Interviewer: What surface of the target does this antibody cover?

Designer: Mostly beta strands, with hydrophobic side chains in the middle and polar loops around them. The target is the epsilon subunit of F0F1 ATP synthase from Micrococcales. Every structure here, and every gain, loss or tie, is computed rather than measured.

Interviewer: The target sequence is: MAAVLNVEVVSRESVVWQGEAKYVRARTAAGDIGVMAGHQPTLALLSEDGELVIDPVDGERKTARLHEGFLTVSNNRVVIAAKSADI

The starting antibody Fv is: VH: EVQLQQSGPELVKPGASVKISCKASGYTFSDYAMNWVKQSHGKNLEWIGLIIPFFDFPRYNQKFKGKATLTVDKSSRTAYMELLSLTSEDSAVYYCARISFGQVVVDVWGAGTTVTVSS VL: DIQMTQTTSSLSASLGDRVTISCRASQDIQNNLHWYQQKPDGTVNLLIFYSNKLQSGVPSRFSGSGSGTDYSLTISNLEQEDIATYFCQQFNGFEMTFGGGTKLEIK

Numbering is sequential along each chain. Binder residues are called heavy or light, and all others are the target's. What does light Gly93 to Tyr do?

Designer: It is predicted to diminish binding sharply. This CDR-L3 glycine only grazes Thr72, Ser74 and Arg77, and the mutant has no reliable pose. There may be no room for a ring.

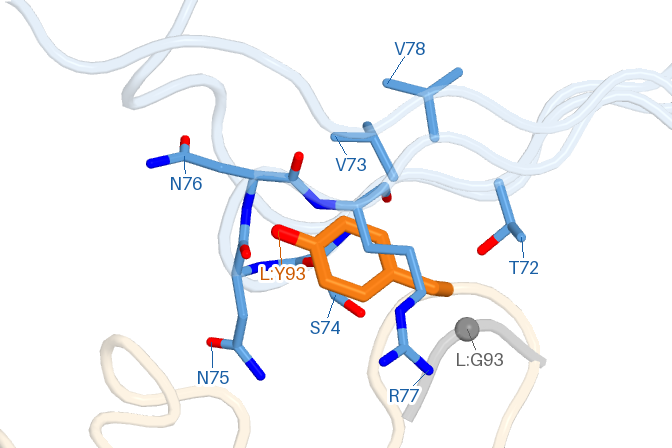
Light Gly93 to Tyr on the earlier pose near Thr72, Ser74 and Arg77, with the old side chain gray, the new orange and the target blue. Here and below, any dashes link polar atoms that lie close in one sampled model; a bond that most other predictions lack is treated as absent in the text.

Interviewer: And next door, light Asn92 to Gln?

Designer: That is predicted to diminish binding. Asn hydrogen-bonds to Arg77, whereas the longer Gln merely rests against Asn75 and Arg77. Heavy Phe55 also loses its backbone hydrogen bond to Lys83.

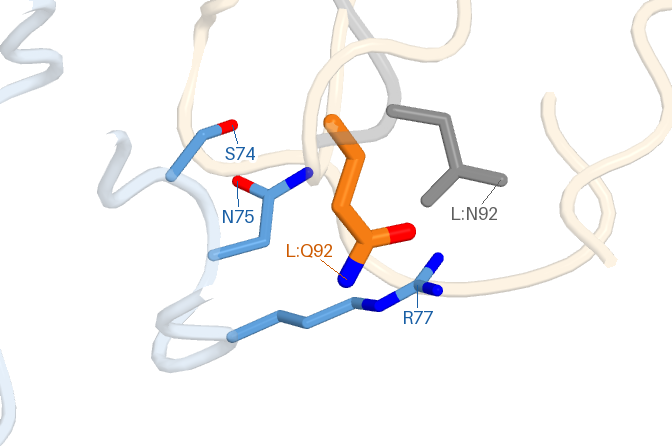
Light Asn92 to Gln, with Ser74, Asn75 and Arg77.

Interviewer: What about light Gly93 to Leu?

Designer: Predicted binding falls steeply, again without a dependable pose. With Leu and Tyr faring alike, I infer that the loop needs glycine's small size or backbone freedom.

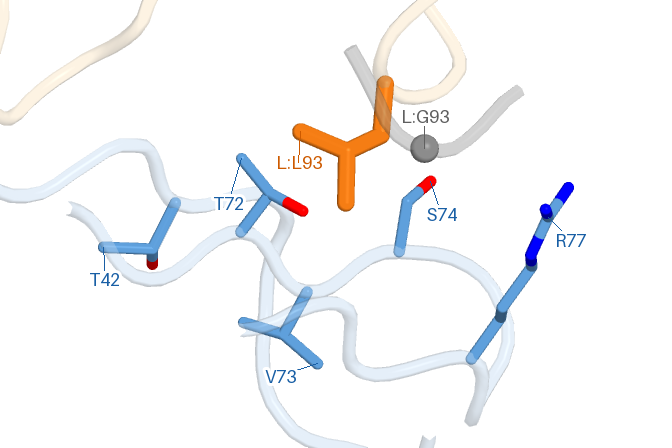
Light Gly93 to Leu, with Thr72, Ser74 and Arg77.

Interviewer: How does heavy Phe101 to Ser fare?

Designer: It diminishes predicted binding. In CDR-H3, Phe covers Leu43 and Leu45, while the small, polar Ser makes no lasting contact. The backbone hydrogen bond between heavy Gly102 and Leu43 disappears too, so the ring may steady the loop.

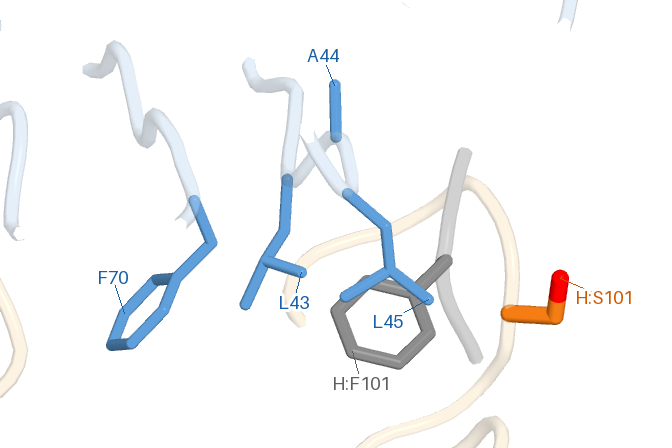
Heavy Phe101 to Ser, with Leu43 and Leu45.

Interviewer: Suppose heavy Phe55 to Ala comes with heavy Phe57 to Glu?

Designer: Together they are predicted to diminish binding greatly. In CDR-H2, Phe55 touches Leu45 and Glu68, and Phe57 lies across Gly69, Phe70 and Ala81 through Lys83. The mutant cannot be placed with confidence. Lost hydrophobic cover is a plausible cause, but neither change can be singled out.

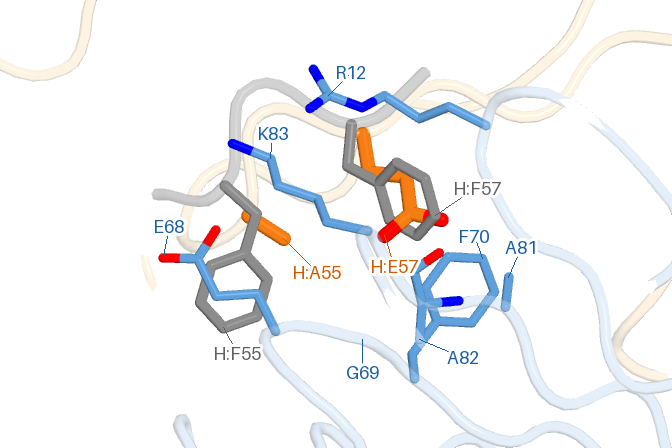
Heavy Phe55 to Ala and Phe57 to Glu on the earlier pose, with Glu68, Phe70, Ala81 and Lys83.

Interviewer: And heavy Phe57 to Met alone?

Designer: This is predicted to boost binding and becomes the running best. Met reaches the same residues, and its flexibility may let the loop settle differently. Heavy Phe54 now meets Leu45, heavy Phe55 meets Glu48, and heavy Arg59 forms a salt bridge with Glu13, though light Asn92 loses its bond to Arg77.

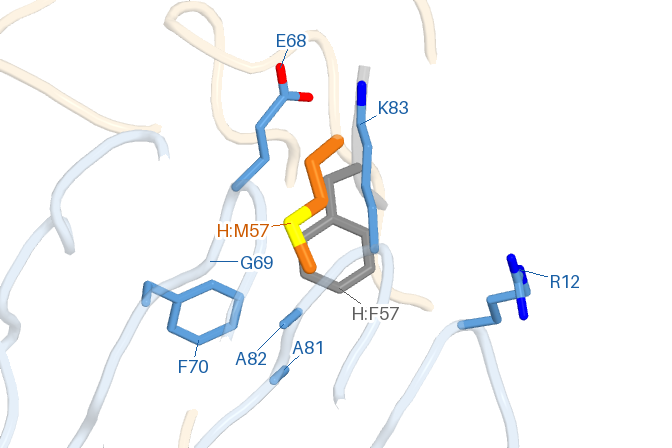
Heavy Phe57 to Met, with Gly69, Phe70, Ala81 and Lys83.

Interviewer: With Met in place, what does heavy Val104 to Trp do?

Designer: Binding is predicted to diminish markedly. Val fits against Pro41, Thr42 and Leu43, whereas Trp yields no trustworthy pose, probably because its indole is too bulky.

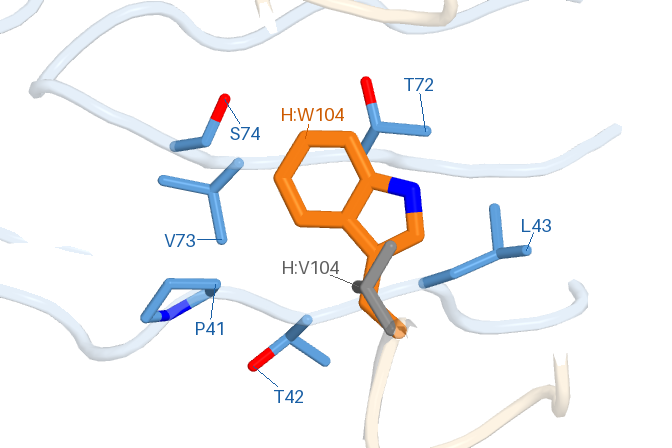
Heavy Val104 to Trp, with Pro41, Thr42 and Leu43.

Interviewer: What happens with heavy Phe101 to His?

Designer: The prediction is a large loss of binding. His keeps no stable hold on Leu43 or Leu45, and the bridge from heavy Arg59 to Glu13 goes. Its smaller, polar ring seems a poor match for leucines.

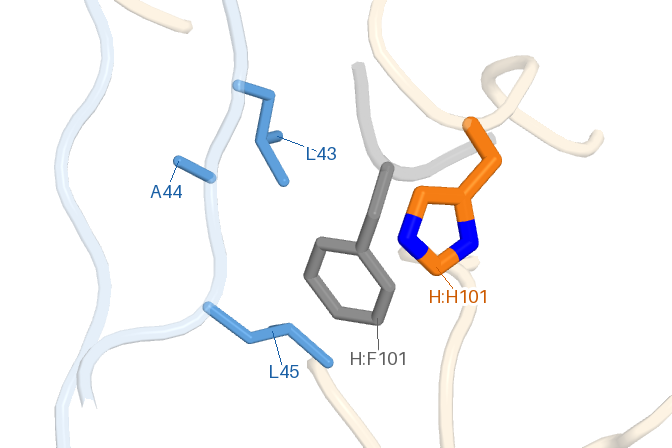
Heavy Phe101 to His, with Leu43 and Leu45.

Interviewer: And light Phe94 to Ala?

Designer: It is expected to diminish binding severely. This CDR-L3 ring leans on Phe70 and Val79, and without it the pose is uncertain. A methyl group presumably leaves that hydrophobic patch uncovered.

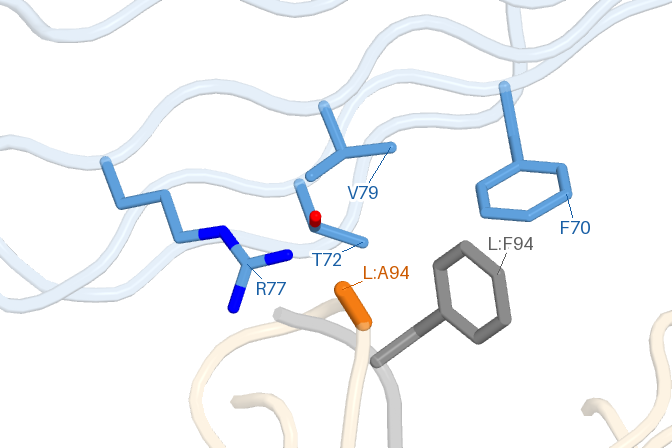
Light Phe94 to Ala on the earlier pose, with Phe70 and Val79.

Interviewer: How about heavy Ile99 to Arg with light Tyr50 to Ser?

Designer: Predicted binding stays about level, so neither is kept. Arg still touches Leu43, perhaps through its hydrocarbon stem, while Ser gives up Tyr's contact with Pro41. A new salt bridge between light Asp1 and Arg77 may offset that.

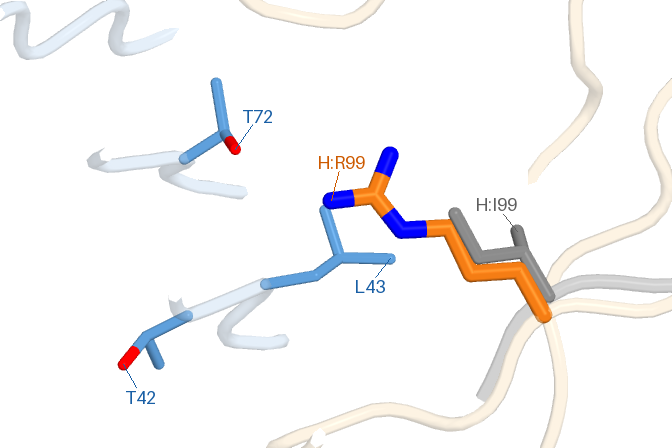
Heavy Ile99 to Arg, with Thr42, Leu43 and Thr72.

Interviewer: What does heavy Phe55 to Tyr bring?

Designer: A predicted boost in binding, making it the running best. The ring retains Leu45, Glu48, Glu68 and Gly69, and the backbone bond to Lys83 survives. Tyr adds hydrogen bonds to the backbone of Leu46 and Glu48, so its hydroxyl probably explains the gain.

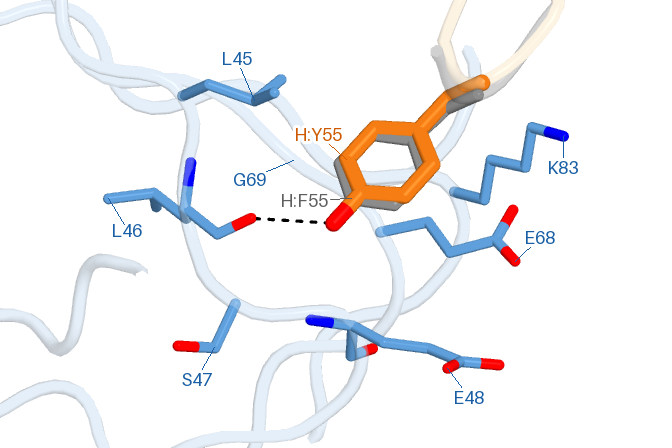
Heavy Phe55 to Tyr, with Leu45, Leu46, Glu48 and Lys83.

Interviewer: On that design, what about heavy Phe54 to Pro with heavy Phe101 to Leu?

Designer: The pair is predicted to diminish binding. Pro still touches Leu45, but Leu101 keeps only Leu43, forming a backbone hydrogen bond with it as heavy Gly102 loses its own. Heavy Ile99 slips off Leu43, suggesting that CDR-H3 shifts, though either change could be responsible.

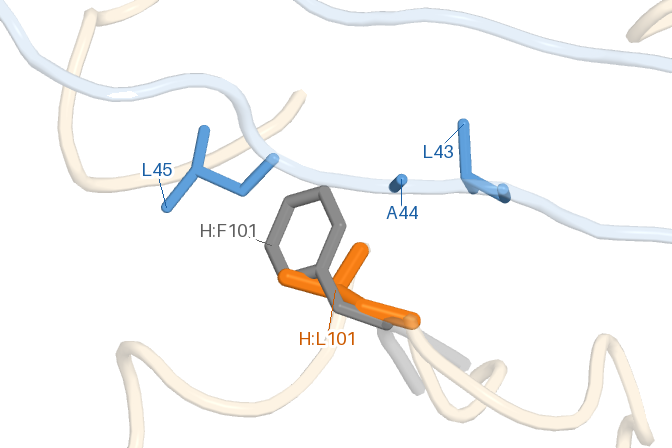
Heavy Phe101 to Leu, with Leu43 and Leu45.

Interviewer: And light Asn32 to Gln?

Designer: Modelled binding diminishes greatly. This CDR-L1 residue stays against Pro41, but its hydrogen bond moves from Asn75 to Ser74. Far away, heavy Arg59 loses Arg12 and Glu13, so the extra length may nudge the whole antibody.

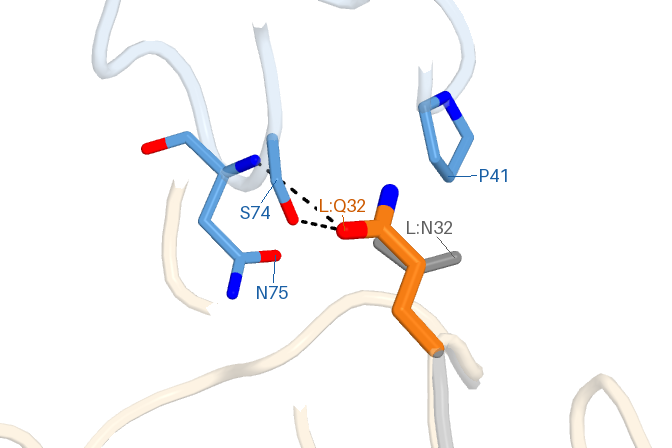
Light Asn32 to Gln, with Pro41, Ser74 and Asn75.

Interviewer: What comes of light Phe91 to Asn?

Designer: A steep drop in predicted binding, with no convincing pose. Phe only brushes Ser74 and Asn75, so its contacts don't explain this. The ring may support the antibody's own loops.

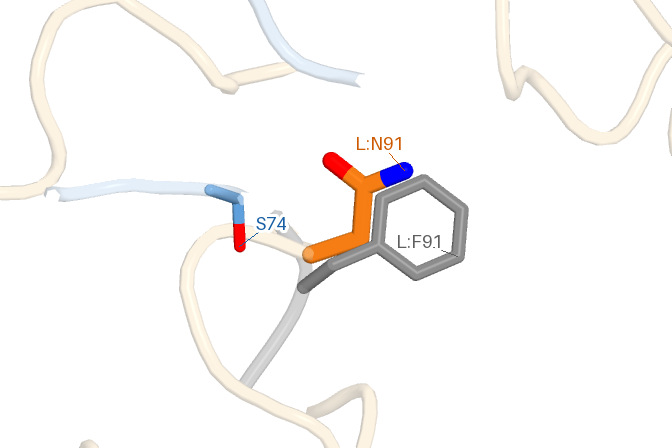
Light Phe91 to Asn on the earlier pose, with Ser74.

Interviewer: And heavy Ile52 to Val with light Ile29 to Thr?

Designer: Binding is predicted to be much the same, and neither carries forward. Val preserves the contact with Phe70, and Thr, like Ile, hardly reaches Asn75. Elsewhere, the bond from light Asn92 to Arg77 returns while heavy Arg59 loses Glu13.

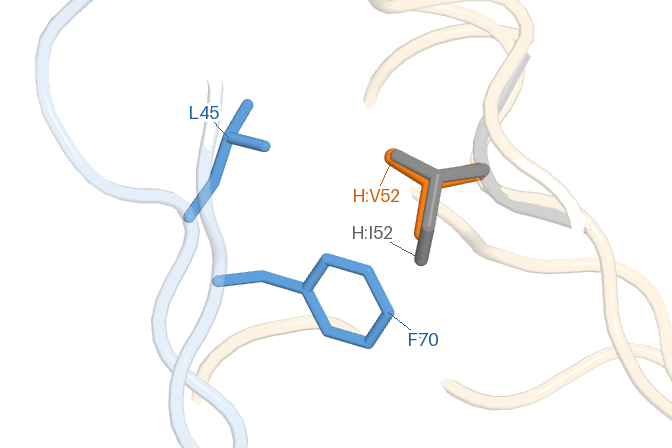
Heavy Ile52 to Val, with Leu45 and Phe70.

Interviewer: What about heavy Met57 to Phe together with heavy Val104 to Ala?

Designer: They are predicted to boost binding, giving a new running best. Phe covers Phe70 and Ala81 through Lys83 as Met does. Ala withdraws from Pro41 and just skims Thr42 and Leu43, while light Phe91 gains a backbone hydrogen bond to Ser74. Less bulk at 104 might allow a closer fit, but neither change is tested alone in this background.

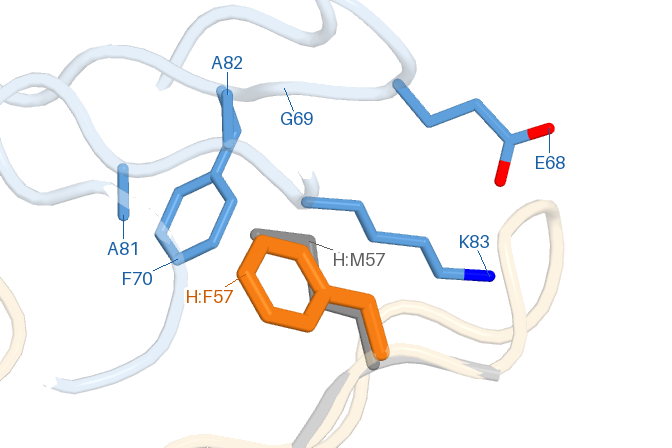
Heavy Met57 to Phe, with Phe70, Ala81, Ala82 and Lys83.

Interviewer: And heavy Phe101 to Tyr?

Designer: Predicted binding is essentially unchanged, so Phe stays. Tyr covers Leu43 and Leu45 likewise, and its hydroxyl finds no evident partner on the target.

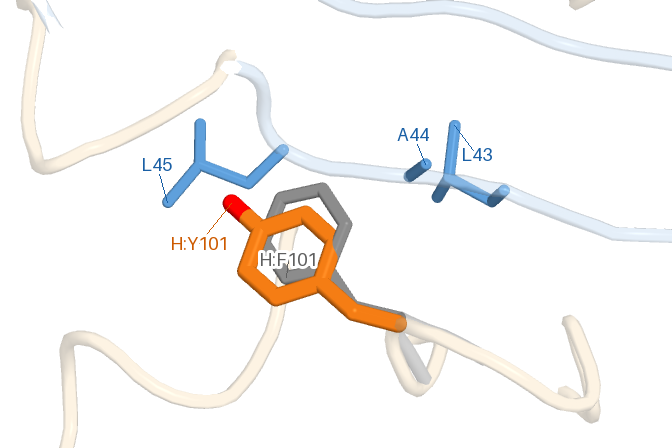
Heavy Phe101 to Tyr, with Leu43 and Leu45.

Interviewer: Which design comes out best overall?

Designer: The one with heavy Phe55 to Tyr and heavy Val104 to Ala, with heavy 57 back at Phe. It is predicted to bind far better than the start, with a confidently modelled interface.

Its sequence is: VH: EVQLQQSGPELVKPGASVKISCKASGYTFSDYAMNWVKQSHGKNLEWIGLIIPFYDFPRYNQKFKGKATLTVDKSSRTAYMELLSLTSEDSAVYYCARISFGQAVVDVWGAGTTVTVSS VL: DIQMTQTTSSLSASLGDRVTISCRASQDIQNNLHWYQQKPDGTVNLLIFYSNKLQSGVPSRFSGSGSGTDYSLTISNLEQEDIATYFCQQFNGFEMTFGGGTKLEIK

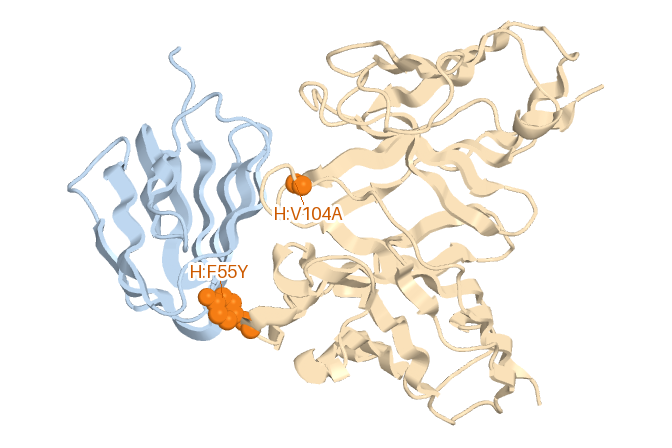
The whole final complex, target pale blue and binder pale orange, with side chains that differ from the start as orange spheres.

Interviewer: So what does this target want from a binder?

Designer: The predictions favor hydrophobic cover in two places. Leu43 and Leu45 suit Phe or Tyr at heavy 101, with heavy Gly102 bonding to the Leu43 backbone. The patch around Phe70, Val79 and Ala81 suits Phe at light 94 and Phe or Met at heavy 57. At the rim, they favor Tyr at heavy 55, bonding to the backbone of Leu46 and Glu48, and the best design also pairs heavy Arg59 and Lys65 with Glu13.

They also favor keeping light Gly93, light Phe91 and a small residue at heavy 104. Avoid bulk at light 93 or heavy 104, Ser or His at heavy 101, removing the rings at light 91 or 94, and lengthening light Asn32 or Asn92 to Gln.